A phenylalanine juts from a helix of our target, the fatty acid efflux pump transcriptional regulator FarR, with greasy side chains beside it and charged ones farther out. Across that site lies a minibinder of 63 residues, folded into two helices.

Here is the target: MENSLDLRIQKTYEALINALLELLTEKTLDKLTVNELCEKARIRRPTFYKHFNDKYDFFNFTVKSLQEHYIAKVEEETDDKHPVRYFTTLFQTMLDAIDEYQKVLLPLQIDNTSFFIFETADEQLNQQLEKQLRHFYDMGYQLPTNVDFSLQVLLGAFRQANFWWLKNQKTVSKKNATDEMKKILQWFFGME

And here is the starting binder: SKEDNDEEAFYSMYAGYFVYRSYRIVIDRLEKKNGPDDPLVKKLKREMRKFSEANFKAVRARL

Predicted complex (target, then binder):
């Protein structure tokens, strides 16, 4: 009973998300209507408004859902006993997401949607890095200094290394940037 | 080249995001303290919107 209701809701969300992503390749969010979205998803407008206040509320939900998907893939591809492996995979996933954003969304969404994407990504990075760094610290892995300051160094390194790759992406591949970050992470956790 | 313009557009959007975020931090603090009808809160919201639109216009011009 509970699983069948949850499955219907999930199918509704998936249909709406897929419709949104397709429409965003054609027009900006500002020019898209809820009616267009519902028609493409084959969802009735009352059903949409049952779950979301407007198209911007739905867009925010979509961004959060996609970012949660990326995090779930990192956790699926790693285990919690290898901090260098975990954070290397997280960095690679971050590069992939940024690469997709600059190629697909940025040319079409030069408005507040991009600011929301940046804000949500920044919040997710802060939360995930803190959660996992504290987890590995509690497991007994050594850090360069106290955990609070070590977290700030790691956050800064991730953000700045991302922008370094963006600036140099004509000559530095995502793999090369990830390999360089891995060396820093090996040093950070005292591992070879 | 197109790749150079894309890099400049991304940097401009990201630089604009930091300015926008600075407005949001100040506005959120003042709004919690003085409420949403505070004249300074309203003024800062208008300035933030003006900045954001100018930033978007500049980014579009690069593409």
């Amino acid at each position: 009973m509970e699983n069948s209701l949850d499955l219907r809701i999930q199918k509704t969300y998936e249909a709406l998300i897929n419709a949104l992503l397709e429409l965003l390749t054609e027009k900006t969010l500002d020019k898209l209507t809820v009616n267009e979205l519902c028609e493409k998803a084959r969802i009735r407008r009352p059903t949409f408004y049952k779950h979301f206040n407007d198209k911007y509320d739905f867009f925010n939900f979509t961004v959060k859902s996609l970012q949660e998907h990326y995090i779930a893939k990192v956790e699926e591809e790693t285990d919690d006993k290898h901090p260098v492996r975990y954070f290397t995979t997280l960095f690679q996933t971050m590069l992939d997401a940024i690469d997709e954003y600059q190629k697909v969304l940025l040319p079409l969404q030069i408005d507040n949607t991009s600011f929301f994407i940046f804000e949500t990504a920044d919040e997710q990075l802060n939360q995930q890095l803190e959660k996992q760094l504290r987890h590995f610290y509690d497991m007994g892995y050594q850090l360069p200094t106290n955990v609070d300051f070590s977290l700030q160094v790691l956050l800064g390194a991730f953000r700045q290394a991302n922008f370094w790759w963006l600036k140099n992406q004509k000559t530095v591949s995502k793999k090369n940037a990830t390999d360089e970050m891995k060396k820093i992470l090996q040093w950070f956790f005292g591992m070879e | 080249s197109k790749e150079d313009n894309d890099e400049e557009a991304f940097y401009s959007m990201y630089a604009g995001y930091f300015v926008y975020r600075s407005y949001r931090i100040v506005i959120d603090r003042l709004e919690k303290k003085n409420g949403p009808d505070d004249p300074l809160v309203k003024k800062l919201k208008r300035e933030m919107r003006k900045f954001s639109e100018a930033n978007f216009k500049a980014v579009r011009a690069r593409l």

That phenylalanine is Phe118, and the binder's first helix surrounds it with Phe10, Met13, Tyr14 and Tyr17. The second helix covers the target's loop around Ile110. Every structure and every effect on binding here is computed with a model, not measured.

We begin with Y17R. The binder's Tyr17 rests against the target's Phe115, Phe118 and Glu119. If we apply this swap, predicted binding falls steeply. The model cannot place the mutant reliably, so we have no new contacts to read. Presumably a flexible, charged arginine is a poor substitute for a ring beside those phenylalanines.

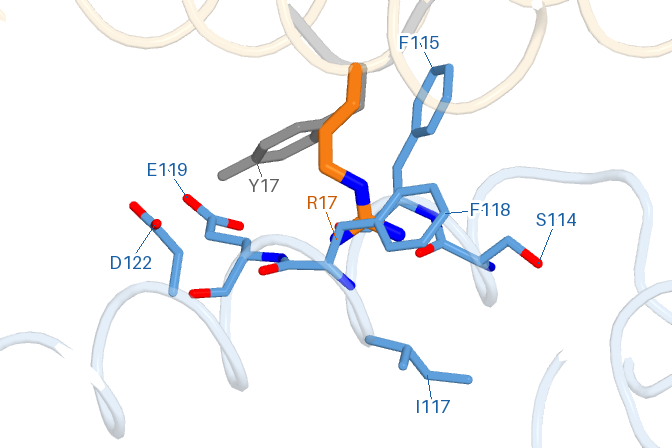
Y17R is overlaid on the earlier pose, with the old side chain gray, the new one orange, and target residues including Phe115, Phe118 and Glu119 blue. The close-ups each come from a single predicted structure, whose polar contacts are dashed; the text follows the consensus of the predictions, so the two can differ.

Now take D6R together with M13L. The binder's Asp6 has no steady partner, while Met13 touches the target's Leu106, Ile110, Phe115 and Phe118. Here is the call: predicted binding is up, and this mutant becomes the running best. Arg6 only grazes the target, Leu13 settles against Ser114 and Phe118, and the binder's Leu63 lets go of Ile110. Leucine may fit more neatly, but the swaps came together, so neither can claim the credit.

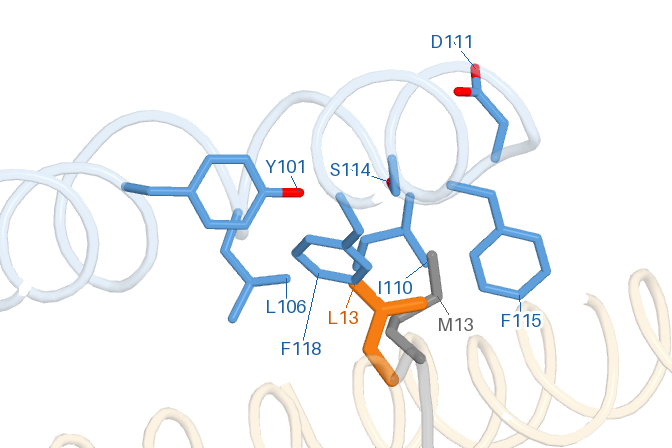
M13L is shown among the target's Leu106, Ile110, Ser114, Phe115 and Phe118.

On the second helix, F56L replaces a ring that lies against the target's Ile110, Asp111, Asn112 and Phe115. Carrying it, the binder forms a much weaker predicted interaction than the running best. Leu56 keeps Asp111 and Asn112 but misses Ile110 and Phe115. Losing those hydrophobic partners probably outweighs the contacts gained along the first helix.

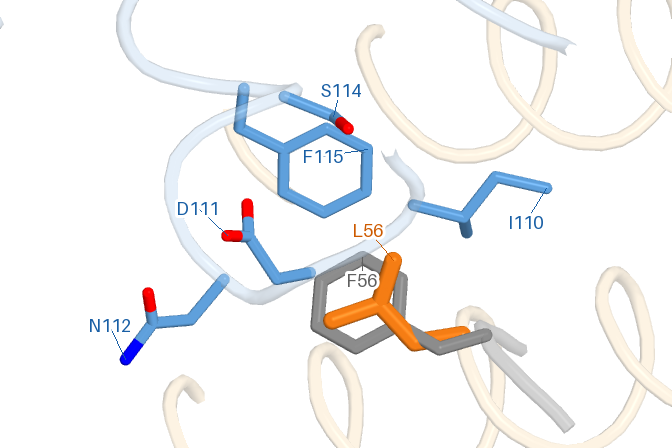
F56L is shown with the target's Ile110, Asp111, Asn112 and Phe115.

Consider F10D. The binder's Phe10 nestles among the target's Ile98, Tyr101, Gln102, Leu106, Phe118 and Leu166. Relative to the running best, this mutant is predicted to bind far worse. No trustworthy placement emerges, likely because aspartate leaves a greasy pocket unfilled and brings a charge that is costly to bury.

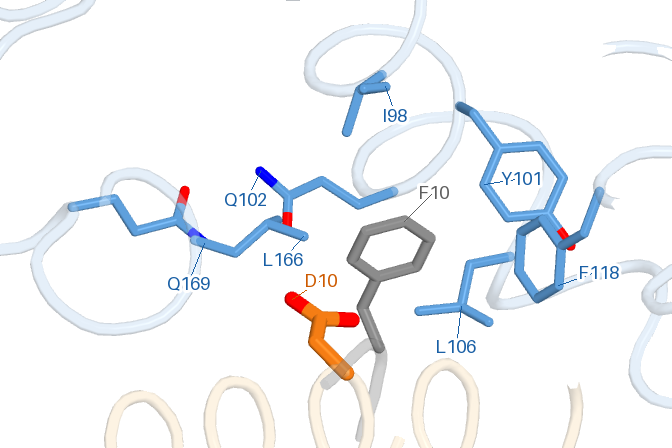
F10D is overlaid on the earlier pose amid the target's Ile98, Tyr101, Phe118 and Leu166.

With L13F we return to the leucine that touches the target's Ser114 and Phe118. If this swap goes in, binding is expected to go down. The ring keeps those partners and also reaches Leu106, Ile110 and Phe115, while the binder's Tyr20 and Arg21 pick up the target's Glu119. More contact need not mean a better fit: the bulk may nudge the helix out of its preferred seat.

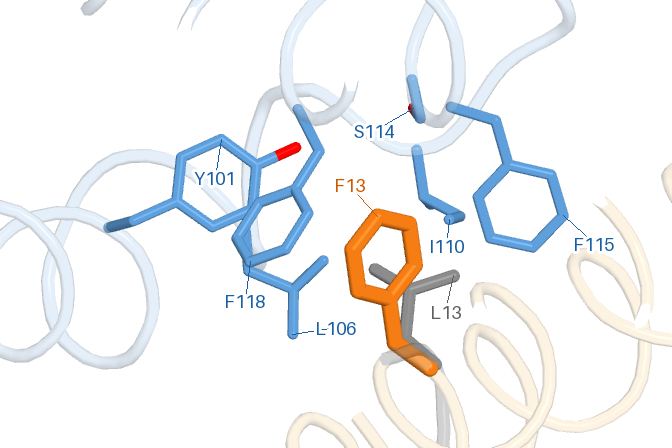
L13F appears beside the target's Leu106, Ile110, Ser114, Phe115 and Phe118.

L13V puts a smaller side chain at that same spot by Ser114 and Phe118. The call here is that predicted binding is sharply down. Val13 loses both partners and meets only the target's Leu106. Valine is probably too short, and its branching next to the backbone is less comfortable in a helix.

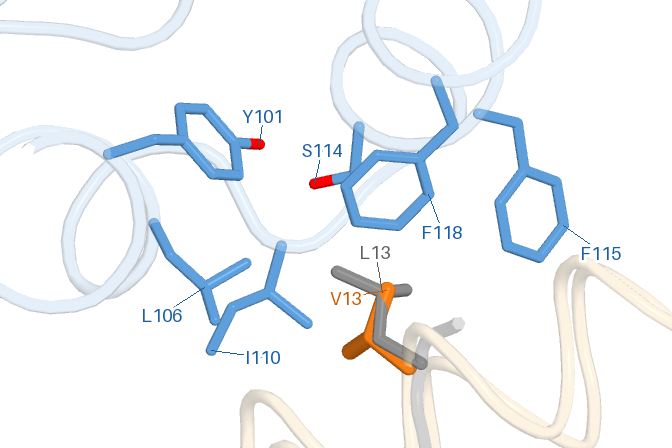
L13V appears with the target's Leu106, Ser114 and Phe118.

Next is R6T, where the binder's arginine brushes the target's Gln102, Lys103, Leu106 and Pro107. Carrying threonine, the binder forms a modelled interaction that about matches the running best. Thr6 skims Gln102 and Leu106, so this edge position seems to ask little of either side chain. We keep Arg6.

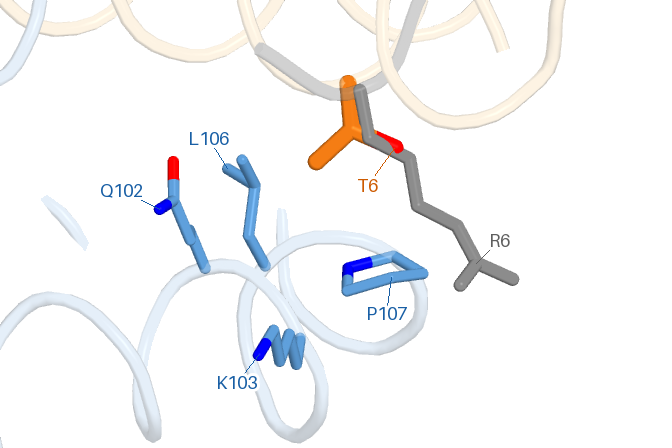
R6T is shown near the target's Gln102, Lys103, Leu106 and Pro107.

A9W changes a binder alanine that only just reaches the target's Leu106. Against the running best, the prediction is that it binds worse. For all its size, Trp9 makes only glancing contact with Gln102 and Ile110, which suggests there is no pocket here to receive it.

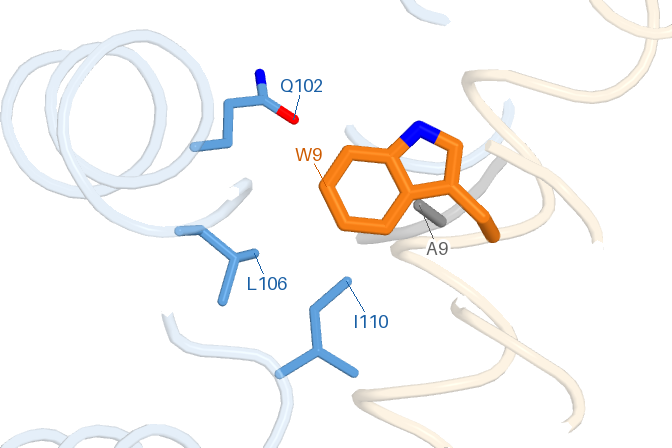
A9W is shown beside the target's Gln102, Leu106 and Ile110.

Now Y17L. In the running best, Tyr17 lies against the target's Phe115, Phe118 and Glu119 and hydrogen bonds to Asp122. If we put leucine there, computed binding drops a long way. As with arginine, the model finds no dependable arrangement. Greasiness alone seems insufficient, and the site probably wants tyrosine's flat ring, its hydroxyl, or both.

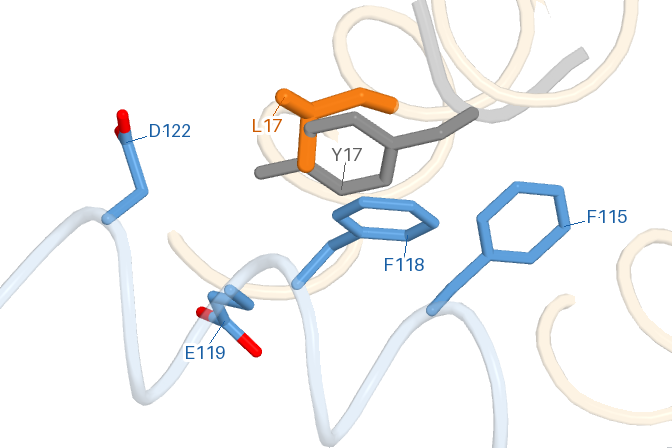
Y17L is shown with the target's Phe115, Phe118, Glu119 and Asp122.

E7K reverses a charge early in the first helix, where Glu7 leans on the target's Gln169. Here is the call: predicted binding is up, and Lys7 joins the running best. It still touches Gln169, so the new contacts belong to its neighbours. The binder's Glu8 gains a salt bridge to the target's Lys170, and Tyr11 gains the target's Phe163 and Leu166. A positive charge in this acidic stretch may help the helix settle.

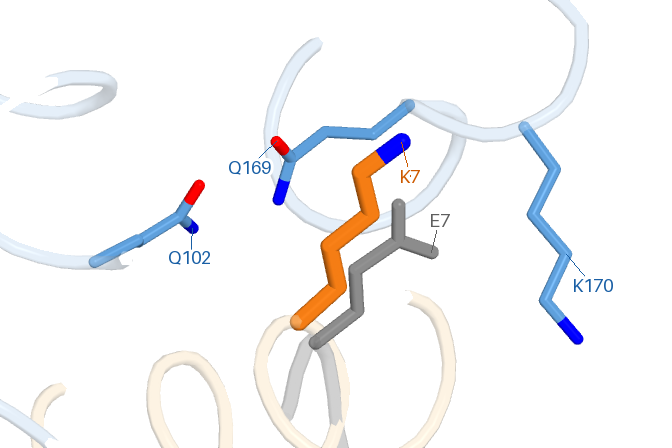
E7K appears near the target's Gln102, Gln169 and Lys170.

F56I takes us back to the binder ring that covers the target's Ile110, Asp111, Asn112 and Phe115. With isoleucine, the binder's predicted interaction is far weaker than that of the running best. Ile56 holds on to everything but Phe115. Leucine lost that partner too, so reaching Phe115 looks like an important job of the ring.

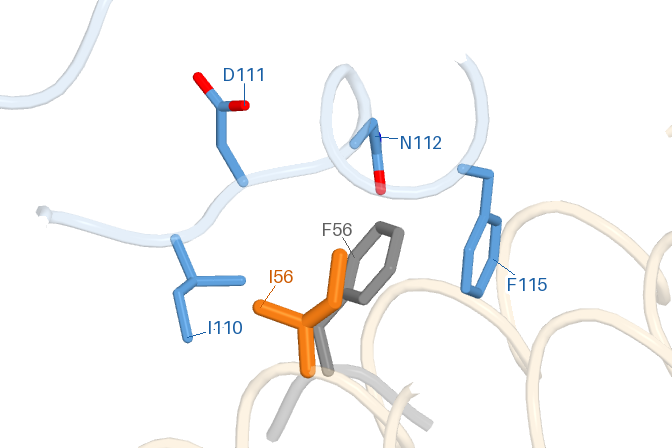
F56I appears against the target's Ile110, Asp111, Asn112 and Phe115.

G16M adds a side chain where the binder's Gly16 lightly meets the target's Phe115. Relative to the running best, this mutant is expected to bind much worse. Met16 does press against Phe115, but glycine may be leaving room that the target's ring needs to sit among the binder's Leu13, Tyr17 and Phe56.

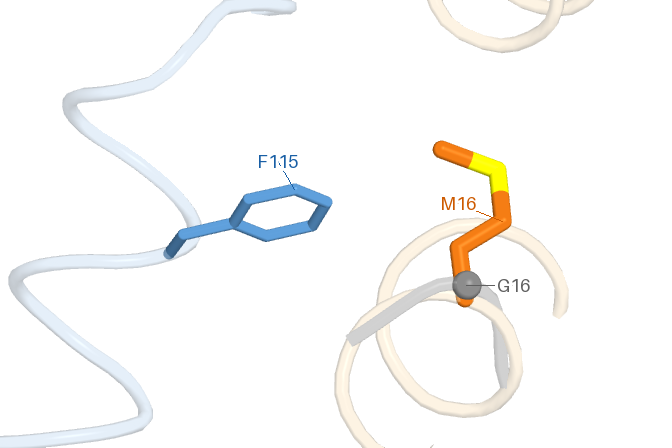
G16M is shown next to the target's Phe115.

In F18L, the binder's old ring contacts the target's Arg159 and Phe163. If we make this swap, predicted binding goes up, and we carry it into the running best. Leu18 keeps Phe163 and gives up Arg159. The contacts do not explain the gain, though leucine's liking for helices may contribute.

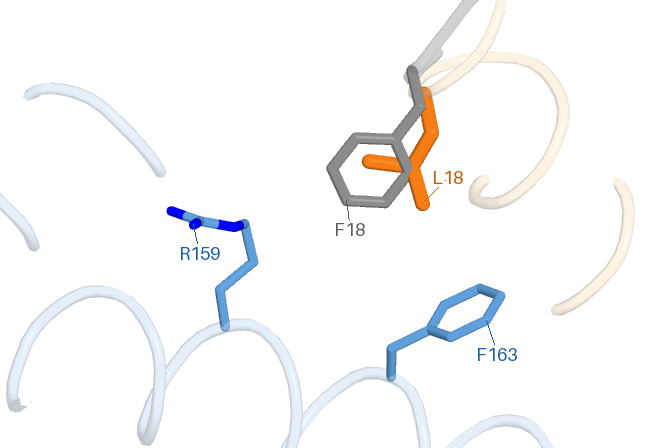
F18L is shown with the target's Arg159 and Phe163.

Now a pair, F10H and G16Y. The binder's Phe10 sits among the target's Ile98, Tyr101, Gln102, Phe118 and Leu166, and Gly16 grazes Phe115. The computed call is that binding is far down. The mutant cannot be positioned with confidence. Histidine may be too polar for the pocket and tyrosine too bulky beside Phe115, in line with the earlier swaps there, but we cannot divide the blame.

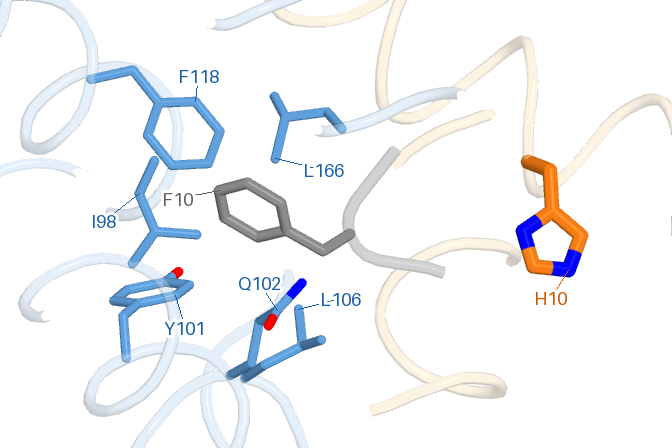
F10H is overlaid on the earlier pose among the target's Ile98, Tyr101, Phe118 and Leu166.

R21E flips a binder arginine that forms a salt bridge with the target's Asp122 but also sits near its positive Arg159. Carrying glutamate, the binder makes a weaker modelled interaction than the running best. The relationships trade places: Glu21 pairs with Arg159 and faces a like charge in Asp122. Apparently Asp122 is the more valuable partner.

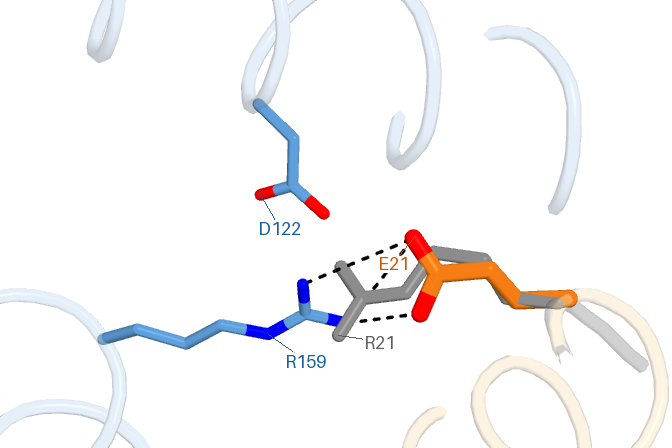
R21E appears with the target's Asp122 and Arg159.

Y14W enlarges a binder ring that rests on the target's Phe118, Phe163 and Leu166. Compared with the running best, it is predicted to bind far worse. Trp14 has the same partners, so they alone do not tell us why. Elsewhere, the binder's Asp4 loses the target's Lys170 and Phe10 gains Leu106, hinting that the larger ring shifts the helix.

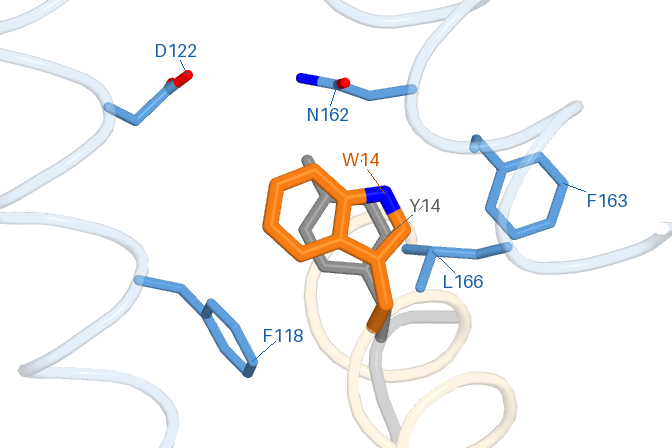
Y14W is shown among the target's Phe118, Phe163 and Leu166.

Take K7R together with L13F. The binder's Lys7 touches the target's Gln169, and Leu13 now lies against Ser114, Phe115 and Phe118. If both swaps are applied, predicted binding goes down heavily. Arg7 extends to the target's Lys170 and Phe13 to Leu106, while the salt bridge with Lys170 passes from the binder's Glu8 to Asp4. Phe13 was unfavorable alone in an earlier background and plausibly contributes, but arginine's share is unresolved.

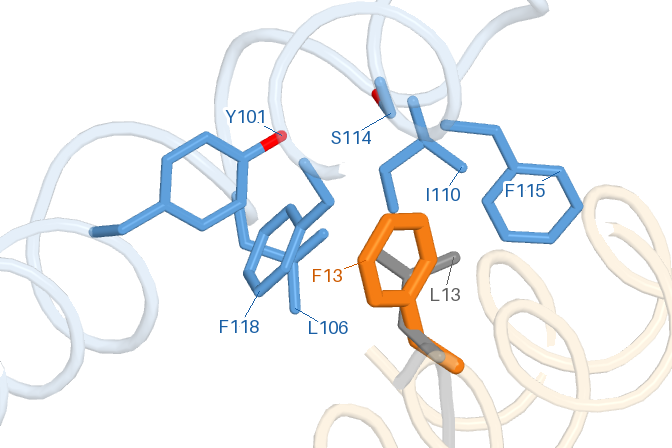
L13F is shown with the target's Leu106, Ser114, Phe115 and Phe118.

The best design of the series therefore carries D6R, E7K, M13L and F18L. Its interface is modelled with confidence, and its predicted binding is far better than that of the start.

Here is its sequence: SKEDNRKEAFYSLYAGYLVYRSYRIVIDRLEKKNGPDDPLVKKLKREMRKFSEANFKAVRARL

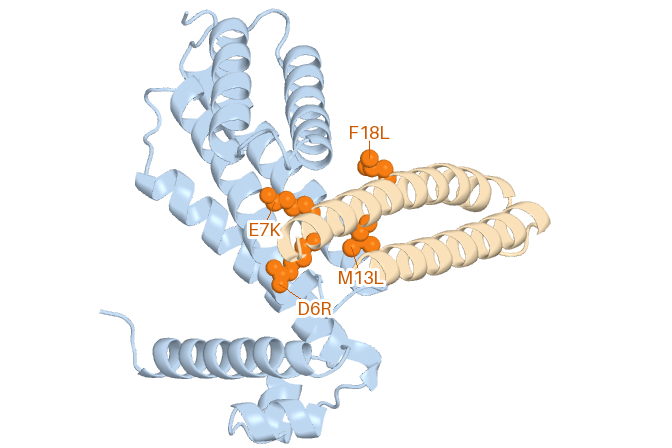
The whole final complex shows the target in pale blue and the binder in pale orange, with D6R, E7K, M13L and F18L as orange spheres.

So what does FarR want from a binder? The predictions favor an aromatic core around its Phe115 and Phe118. On the binder, that means phenylalanine at 10 to fill the hydrophobic pocket, tyrosine at 14, tyrosine at 17 within hydrogen bonding distance of the target's Asp122, and phenylalanine at 56 to span its Ile110 and Phe115. Beside those rings they favor restraint, with leucine at 13 and 18, alanine at 9 and glycine at 16. At the rim they prefer lysine to glutamate at 7 and arginine to glutamate at 21, while position 6 takes arginine or threonine about equally well.

They argue against putting charge in the core, trading its rings for smaller side chains, shortening position 13, or adding bulk at 9, 13, 14 or 16. On this surface, a side chain that touches more of the target can still be predicted to bind it less well.